# Shaping a minibinder against a YraN family protein

The target is a YraN family protein from Actinomycetaceae: MSVNITTDTTQKIGRNGEAAAARFLEQRGYAIVAANWRNGRDGEIDLIATIDDLIVFVEVKTRRRIGAHGALEAVSPLKLARMQRVALAWLAHAGELSARYRFDVIGVHVAPGLEPAFAWLQDVAQ

The starting design is a 65-residue minibinder: MSRKERREYKRLLRKILEKLRESVEIAKQNGEPFITIKVDGMKLEFSVEEYDDFLEEAEEIIKEE

Computed backbone of the complex, before any changes:
Amino acid sequence: MSVNITTDTTQKIGRNGEAAAARFLEQRGYAIVAANWRNGRDGEIDLIATIDDLIVFVEVKTRRRIGAHGALEAVSPLKLARMQRVALAWLAHAGELSARYRFDVIGVHVAPGLEPAFAWLQDVAQ
Amino acid sequence: MSRKERREYKRLLRKILEKLRESVEIAKQNGEPFITIKVDGMKLEFSVEEYDDFLEEAEEIIKEE
Repeated sequence: MSVNITTDTTQKIGRNGEAAAARFLEQRGYAIVAANWRNGRDGEIDLIATIDDLIVFVEVKTRRRIGAHGALEAVSPLKLARMQRVALAWLAHAGELSARYRFDVIGVHVAPGLEPAFAWLQDVAQ
Repeated sequence: MSRKERREYKRLLRKILEKLRESVEIAKQNGEPFITIKVDGMKLEFSVEEYDDFLEEAEEIIKEE
């Protein structure tokens, strides 16, 4: 896979977007406790963050021209169900099955030479 | 995505666009970099500069079958 932004690949653009989303959340008082956490066949969660006593599971969608649109695709019922399964696995793994938690999606628009732009959808699996 | 799910997605998109249109002009006038809206219980925060690209793409999705 390749993209026409200098020599970056689609995978590299994705990692830059995840780092930008992590910094975006940290600037808002969140602490990042895990990134790219995998649960075998169920998939992965891009970021896991905390604020106060709340655990937040975050899906990050990175695109060159599409921030908010890509984030909205992530809120389909099928994708939310998959996120919930992986999140429950993490909660069990971390010993946090009784914790309060939330699902968020962050769309990140990245382009060379520009500051990232964001679309942050909070509590998408309510 | 099923036809029902796509229809529900388009409806959500229209709600988001409506609320963003109301908020975006105020944010631009005030020099604020972000706008926050609430739709169907979800809290959404957008960079103001993302609005034009979002609008263009959302309208394309809304027009497609």

The site spans target strand residues A117 to Q122, neighbouring H109 and R63, and a helix-and-loop stretch from I66 to P77. Below, target residues are labelled as such, and all others are the binder's.

Both the structures and the effects of each sequence change are computed rather than measured. Each round modifies the running best, and only improvements are carried forward. The starting design has no reliable placement on the target.

## The binder's helices and strands

Upon E5→P + M42→A + E57→M, the complex is predicted to form less readily. Proline can disrupt the first helix and alanine trims a second-strand side chain, but there are no trustworthy contacts to explain the result.

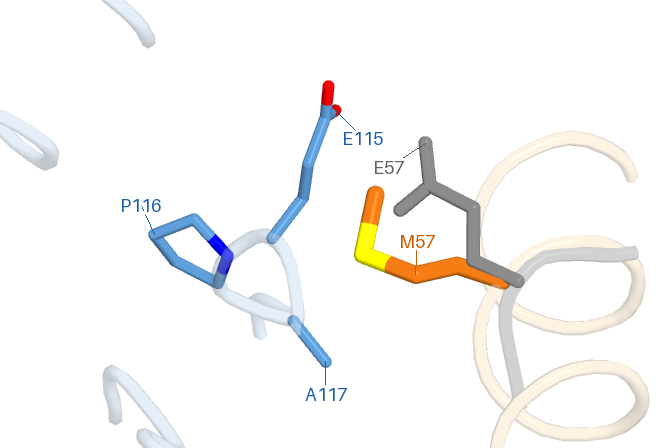
E57→M near target E115, P116 and A117, with the old binder overlaid on the new pose, the old side chain gray, the new orange and target residues blue. The close-ups each come from a single predicted structure, whose polar contacts are dashed; the discussion ignores those that don't recur across predictions.

The Y9→R + L13→M variant is expected to bind on par with the running best. Adding a charge and a more flexible side chain to the first helix leaves the placement uncertain.

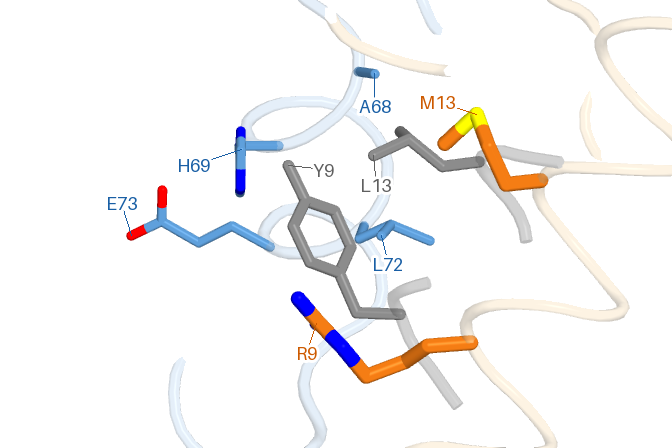
Y9→R + L13→M with target A68, H69, L72 and E73.

After K43→H + E50→D + E57→S, predicted affinity is lower. Aspartate and serine suit the second helix less well than glutamate, though without a settled pose that explanation is speculative.

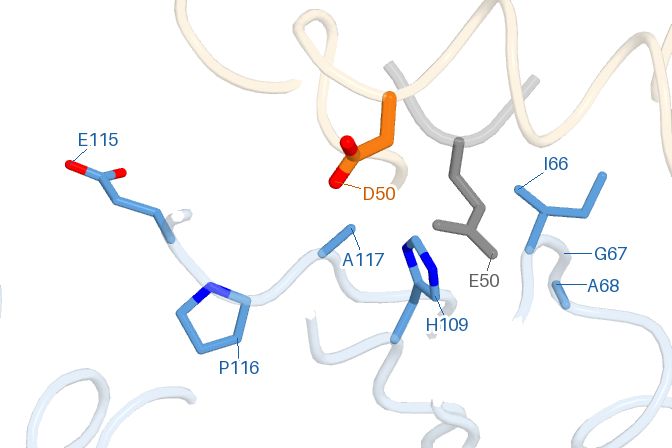
E50→D with target H109, P116 and A117.

My guess from the prediction is that E5→A + M42→L + K43→D weakens binding. The first helix loses a charge and the second strand has one reversed, with no dependable interface emerging.

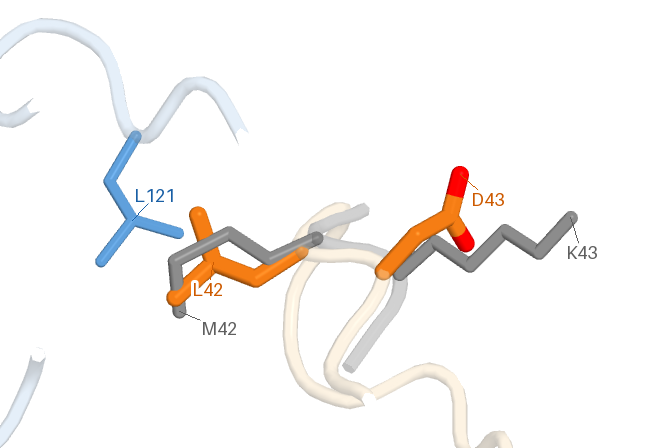
M42→L + K43→D near target L121, with the old binder overlaid.

The computed effect of F34→L + M42→I + E45→Q is reduced target engagement. These strand replacements remove a ring, add branching and neutralize an acid, but the position remains unresolved.

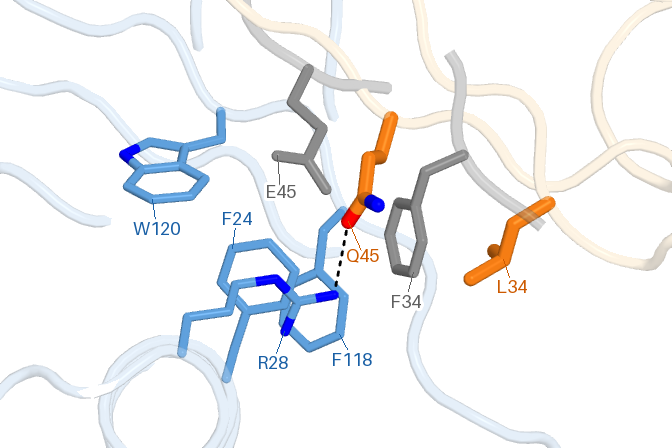
E45→Q + F34→L with target F24, R28, F118 and W120.

Upon E45→D + F54→Y + E57→K, the modelled complex forms less readily. A shorter acid on the strand and a hydroxyl and charge reversal on the second helix yield no interpretable contacts. The starting design remains the running best.

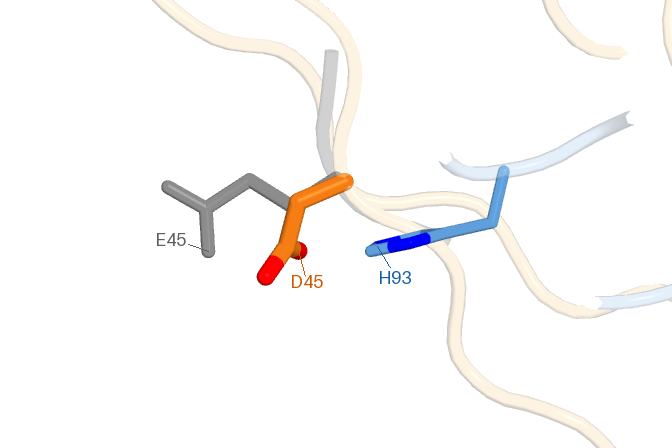
E45→D near target H93, with the old binder overlaid.

## Along the target's strand

The Q29→F + S47→E + E50→L variant is predicted to bind far more strongly, and becomes the running best. A definite pose appears. E47, on the second strand, rests against target A117 and hydrogen-bonds to target F118, including backbone to backbone. L50, on the second helix, nestles against target H109, A117 and F118, a largely nonpolar patch that plausibly prefers leucine to an acid. F29 makes no lasting contact, although no replacement is tested alone.

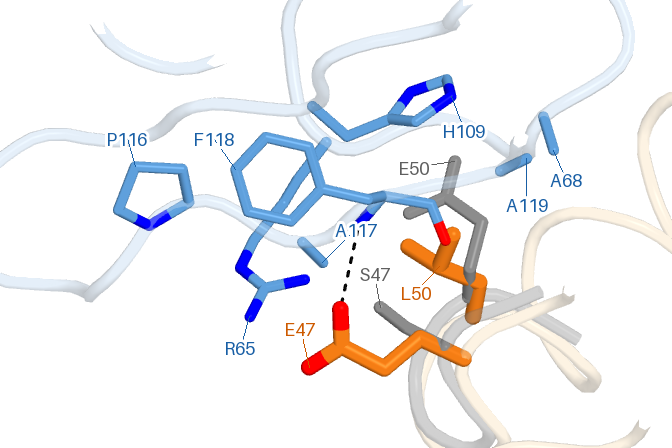
E50→L + S47→E with target H109, A117, F118 and A119.

After F34→W + F46→I + D53→V, predicted affinity is much higher, and all three are kept. On the first strand, the larger W34 retains phenylalanine's contact with target F24 and also reaches target F118. I46 still meets target A119, while V53 only grazes target R63. Meanwhile, Y9 moves from target L72 to target S76 and P77. Broader aromatic packing may contribute to the gain.

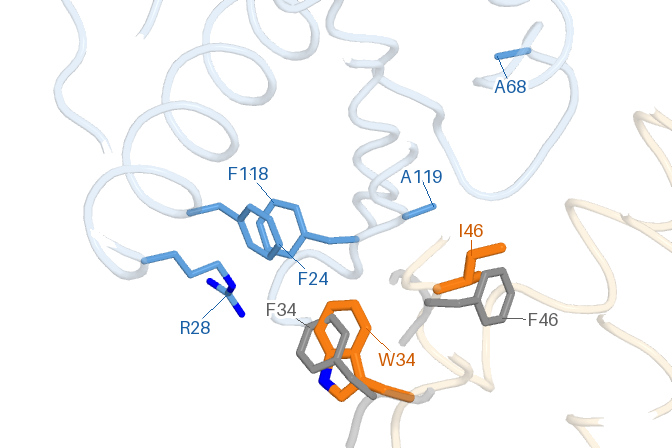
F34→W + F46→I with target F24, F118 and A119.

I expect L13→I + M42→L + E49→R to leave binding about unchanged. I13 meets target L72 as leucine did. L42 adds target L121 to its contact with target V124, and R49 adds hydrogen bonds to the backbone of target E115 and P116. The extra contacts bring no evident net benefit.

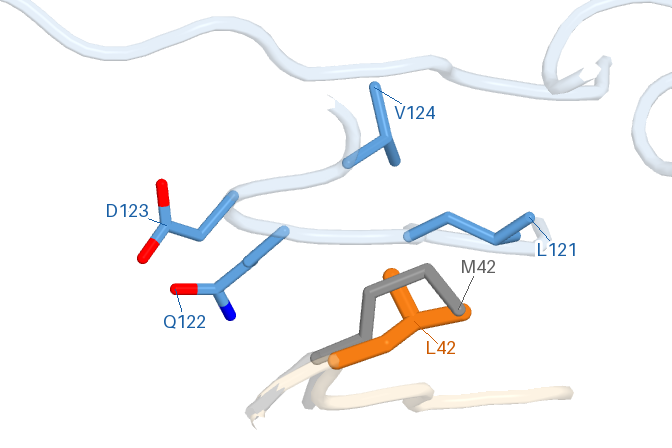
M42→L with target L121 to V124.

With K4→A + L44→I, computed engagement is comparable to the running best. Position 4 stays off the target, and isoleucine replaces leucine against target L121, suggesting that either aliphatic shape fits.

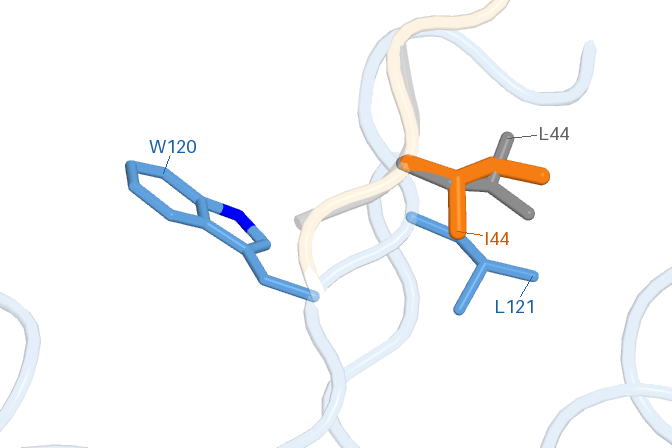
L44→I with target W120 and L121.

## Around the target's L72

Upon L20→G + Y51→F + F54→I, the complex is predicted to form far less readily. The pose shifts, and I54, on the second helix, keeps target L72 but loses target A119 and L121. Neither position 20 nor 51 has a steady target contact, but glycine in the first helix could loosen the binder's own fold.

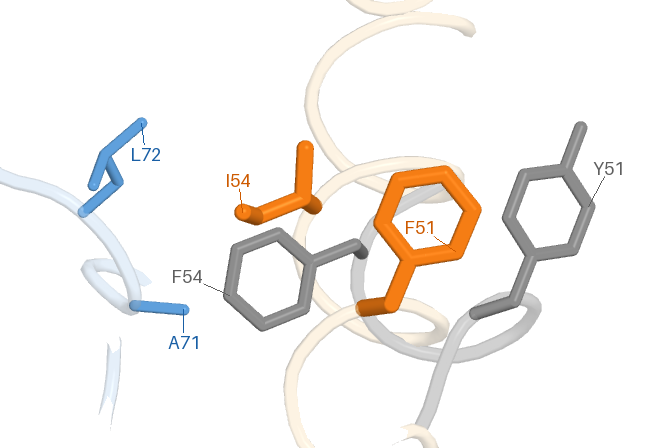
F54→I + Y51→F near target A71 and L72, with the old binder overlaid.

The M1→R + E57→P variant is expected to bind far more weakly. R1 loses methionine's contact with target P77. E57 had hydrogen-bonded to the backbone of target G70, L72 and E73; proline instead lies against target G67 and H69 in a shifted pose. It cannot reproduce those bonds and may also distort the second helix.

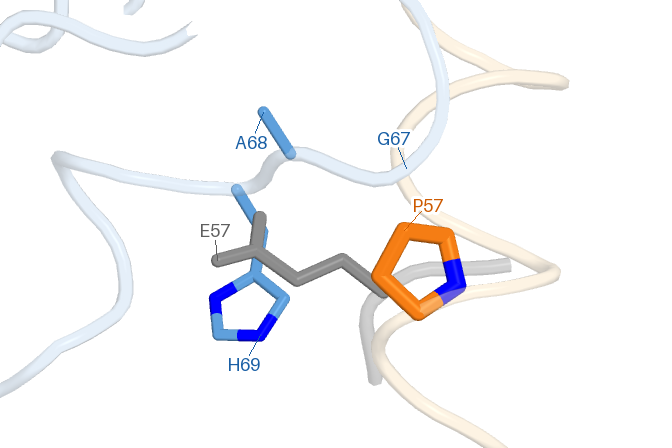
E57→P near target G67, A68 and H69, with the old binder overlaid.

After E47→N + F54→M, predicted affinity is about the same. Asparagine preserves glutamate's hydrogen bonds to target F118, so a charge seems unnecessary there. Methionine retains target L72 and A119, giving up target L121 without apparent cost.

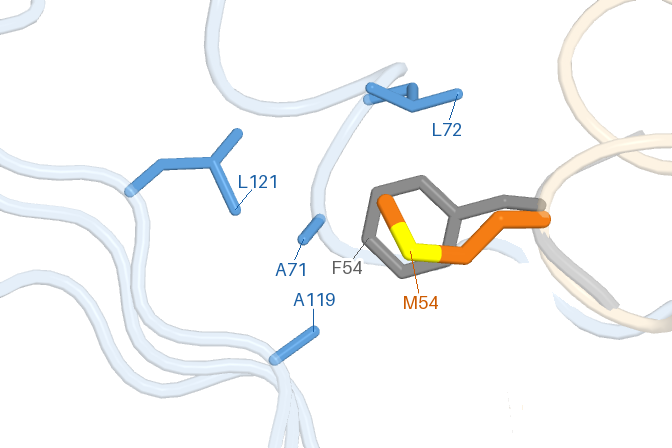
F54→M with target A71, L72, A119 and L121.

My reading of the prediction is that L50→T + I61→N greatly weakens binding. Leucine covered target H109, A117, F118 and A119, whereas threonine reaches only target A117. Farther along the helix, asparagine merely brushes target L72, where isoleucine sat snugly. Both replacements trade nonpolar packing for polarity, and either could be responsible.

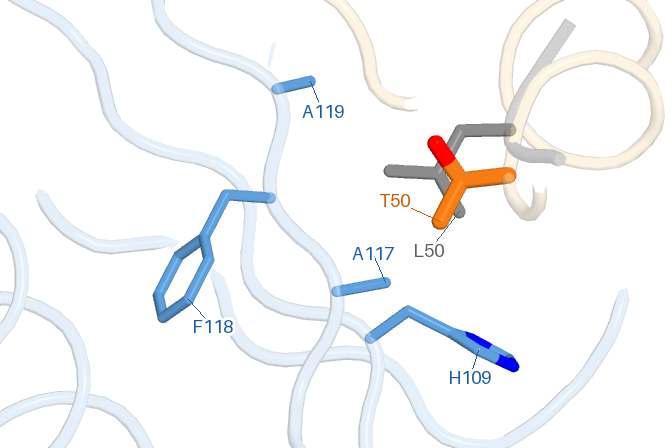
L50→T with target H109, A117, F118 and A119.

The modelled effect of L17→R + F54→I is improved engagement, making this the running best. R17, on the first helix, has no steady target contact. I54 again keeps only target L72, while V53 gains target I66. These contacts do not readily explain the improvement, but they come with a useful lesson: isoleucine can work at 54, so the earlier loss probably involved L20→G or Y51→F.

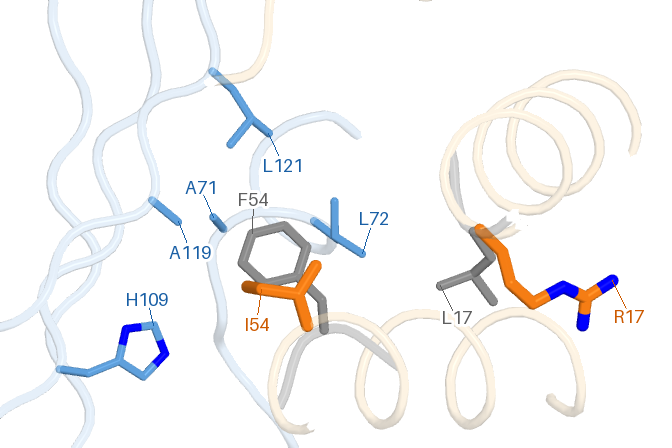
F54→I + L17→R with target L72, H109, A119 and L121.

## The second strand and first helix

Upon L44→R + E45→F + E47→Y, the predicted complex forms far less readily. The binder no longer has a reliable pose. L44 had lain against target L121, E45 had hydrogen-bonded to target W120 and Q122, and E47 to target F118. A charge at a nonpolar contact and rings in place of acids may together upset the strand pairing.

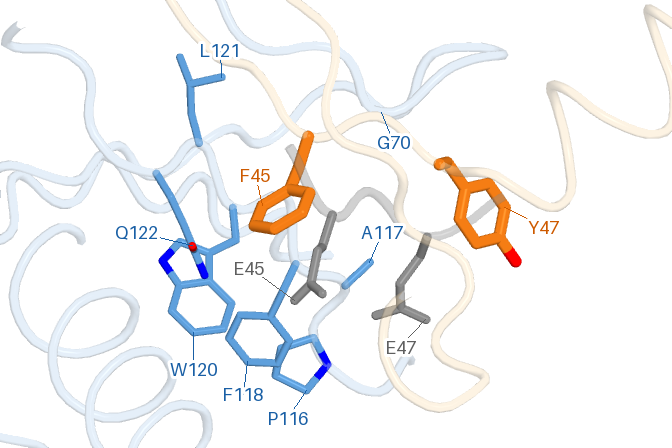
E45→F + E47→Y with target F118, W120, L121 and Q122.

The E5→R + Y9→E + E47→F variant is predicted to bind much more weakly. R5 only skims target P77, which E5 had rested against. E9 touches target L72 but loses tyrosine's hydrogen bond to that backbone and its packing on target V75, S76 and P77. F47 keeps the backbone pairing with target F118 but loses the additional hydrogen bond. The damage is probably spread across both regions.

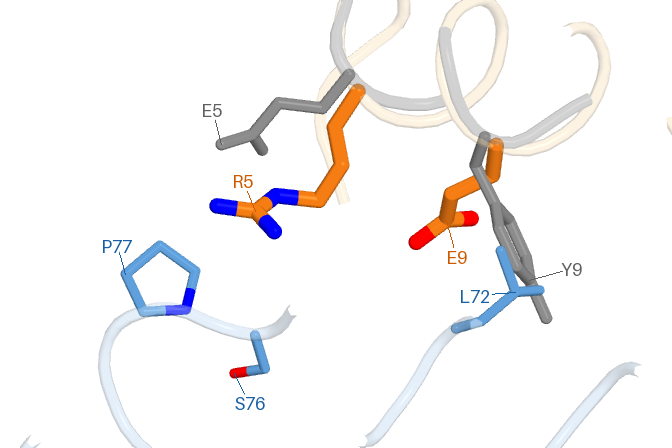
Y9→E + E5→R near target L72, S76 and P77, with the old binder overlaid.

## What this target wants

The best design overall carries L17→R + Q29→F + F34→W + F46→I + S47→E + E50→L + D53→V + F54→I, and is predicted to bind far better than the start, with a well-defined interface.

Its sequence is: MSRKERREYKRLLRKIREKLRESVEIAKFNGEPWITIKVDGMKLEIEVELYDVILEEAEEIIKEE

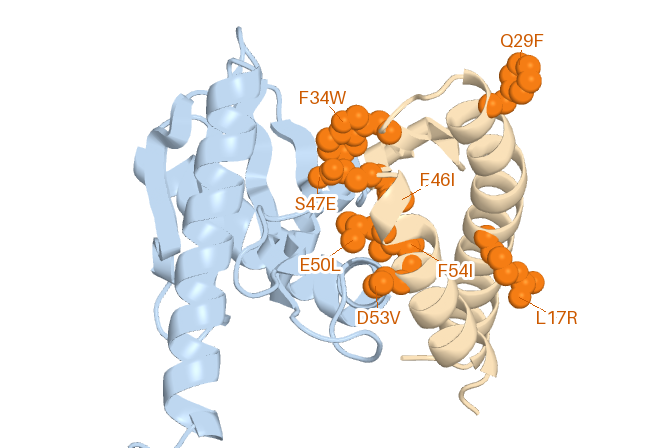
The final complex, with the target pale blue, the binder pale orange and side chains that differ from the start as orange spheres.

The predictions favor a binder strand that pairs with the target's, with the backbones of K43, E45 and E47 bonding to target Q122, W120 and F118. Position 47 appears to suit a polar side chain, either glutamate or asparagine.

They also favor nonpolar packing alongside: W34 on target F24 and F118, L50 across target H109 and A117 to A119, and aliphatic residues at 42, 44 and 46. Target L72 gathers L13, I61 and position 54, which accepts phenylalanine, methionine or isoleucine. Nearby, Y9 covers target V75 to P77, while E57 bonds to the target's backbone and forms a salt bridge with target R63.

Replacements were always tested in groups, so the warnings are tentative. The predictions disfavor glycine at 20, proline at 57, small polar residues at 50 and 61, charges at 9 and 44, and aromatic rings at 45 and 47.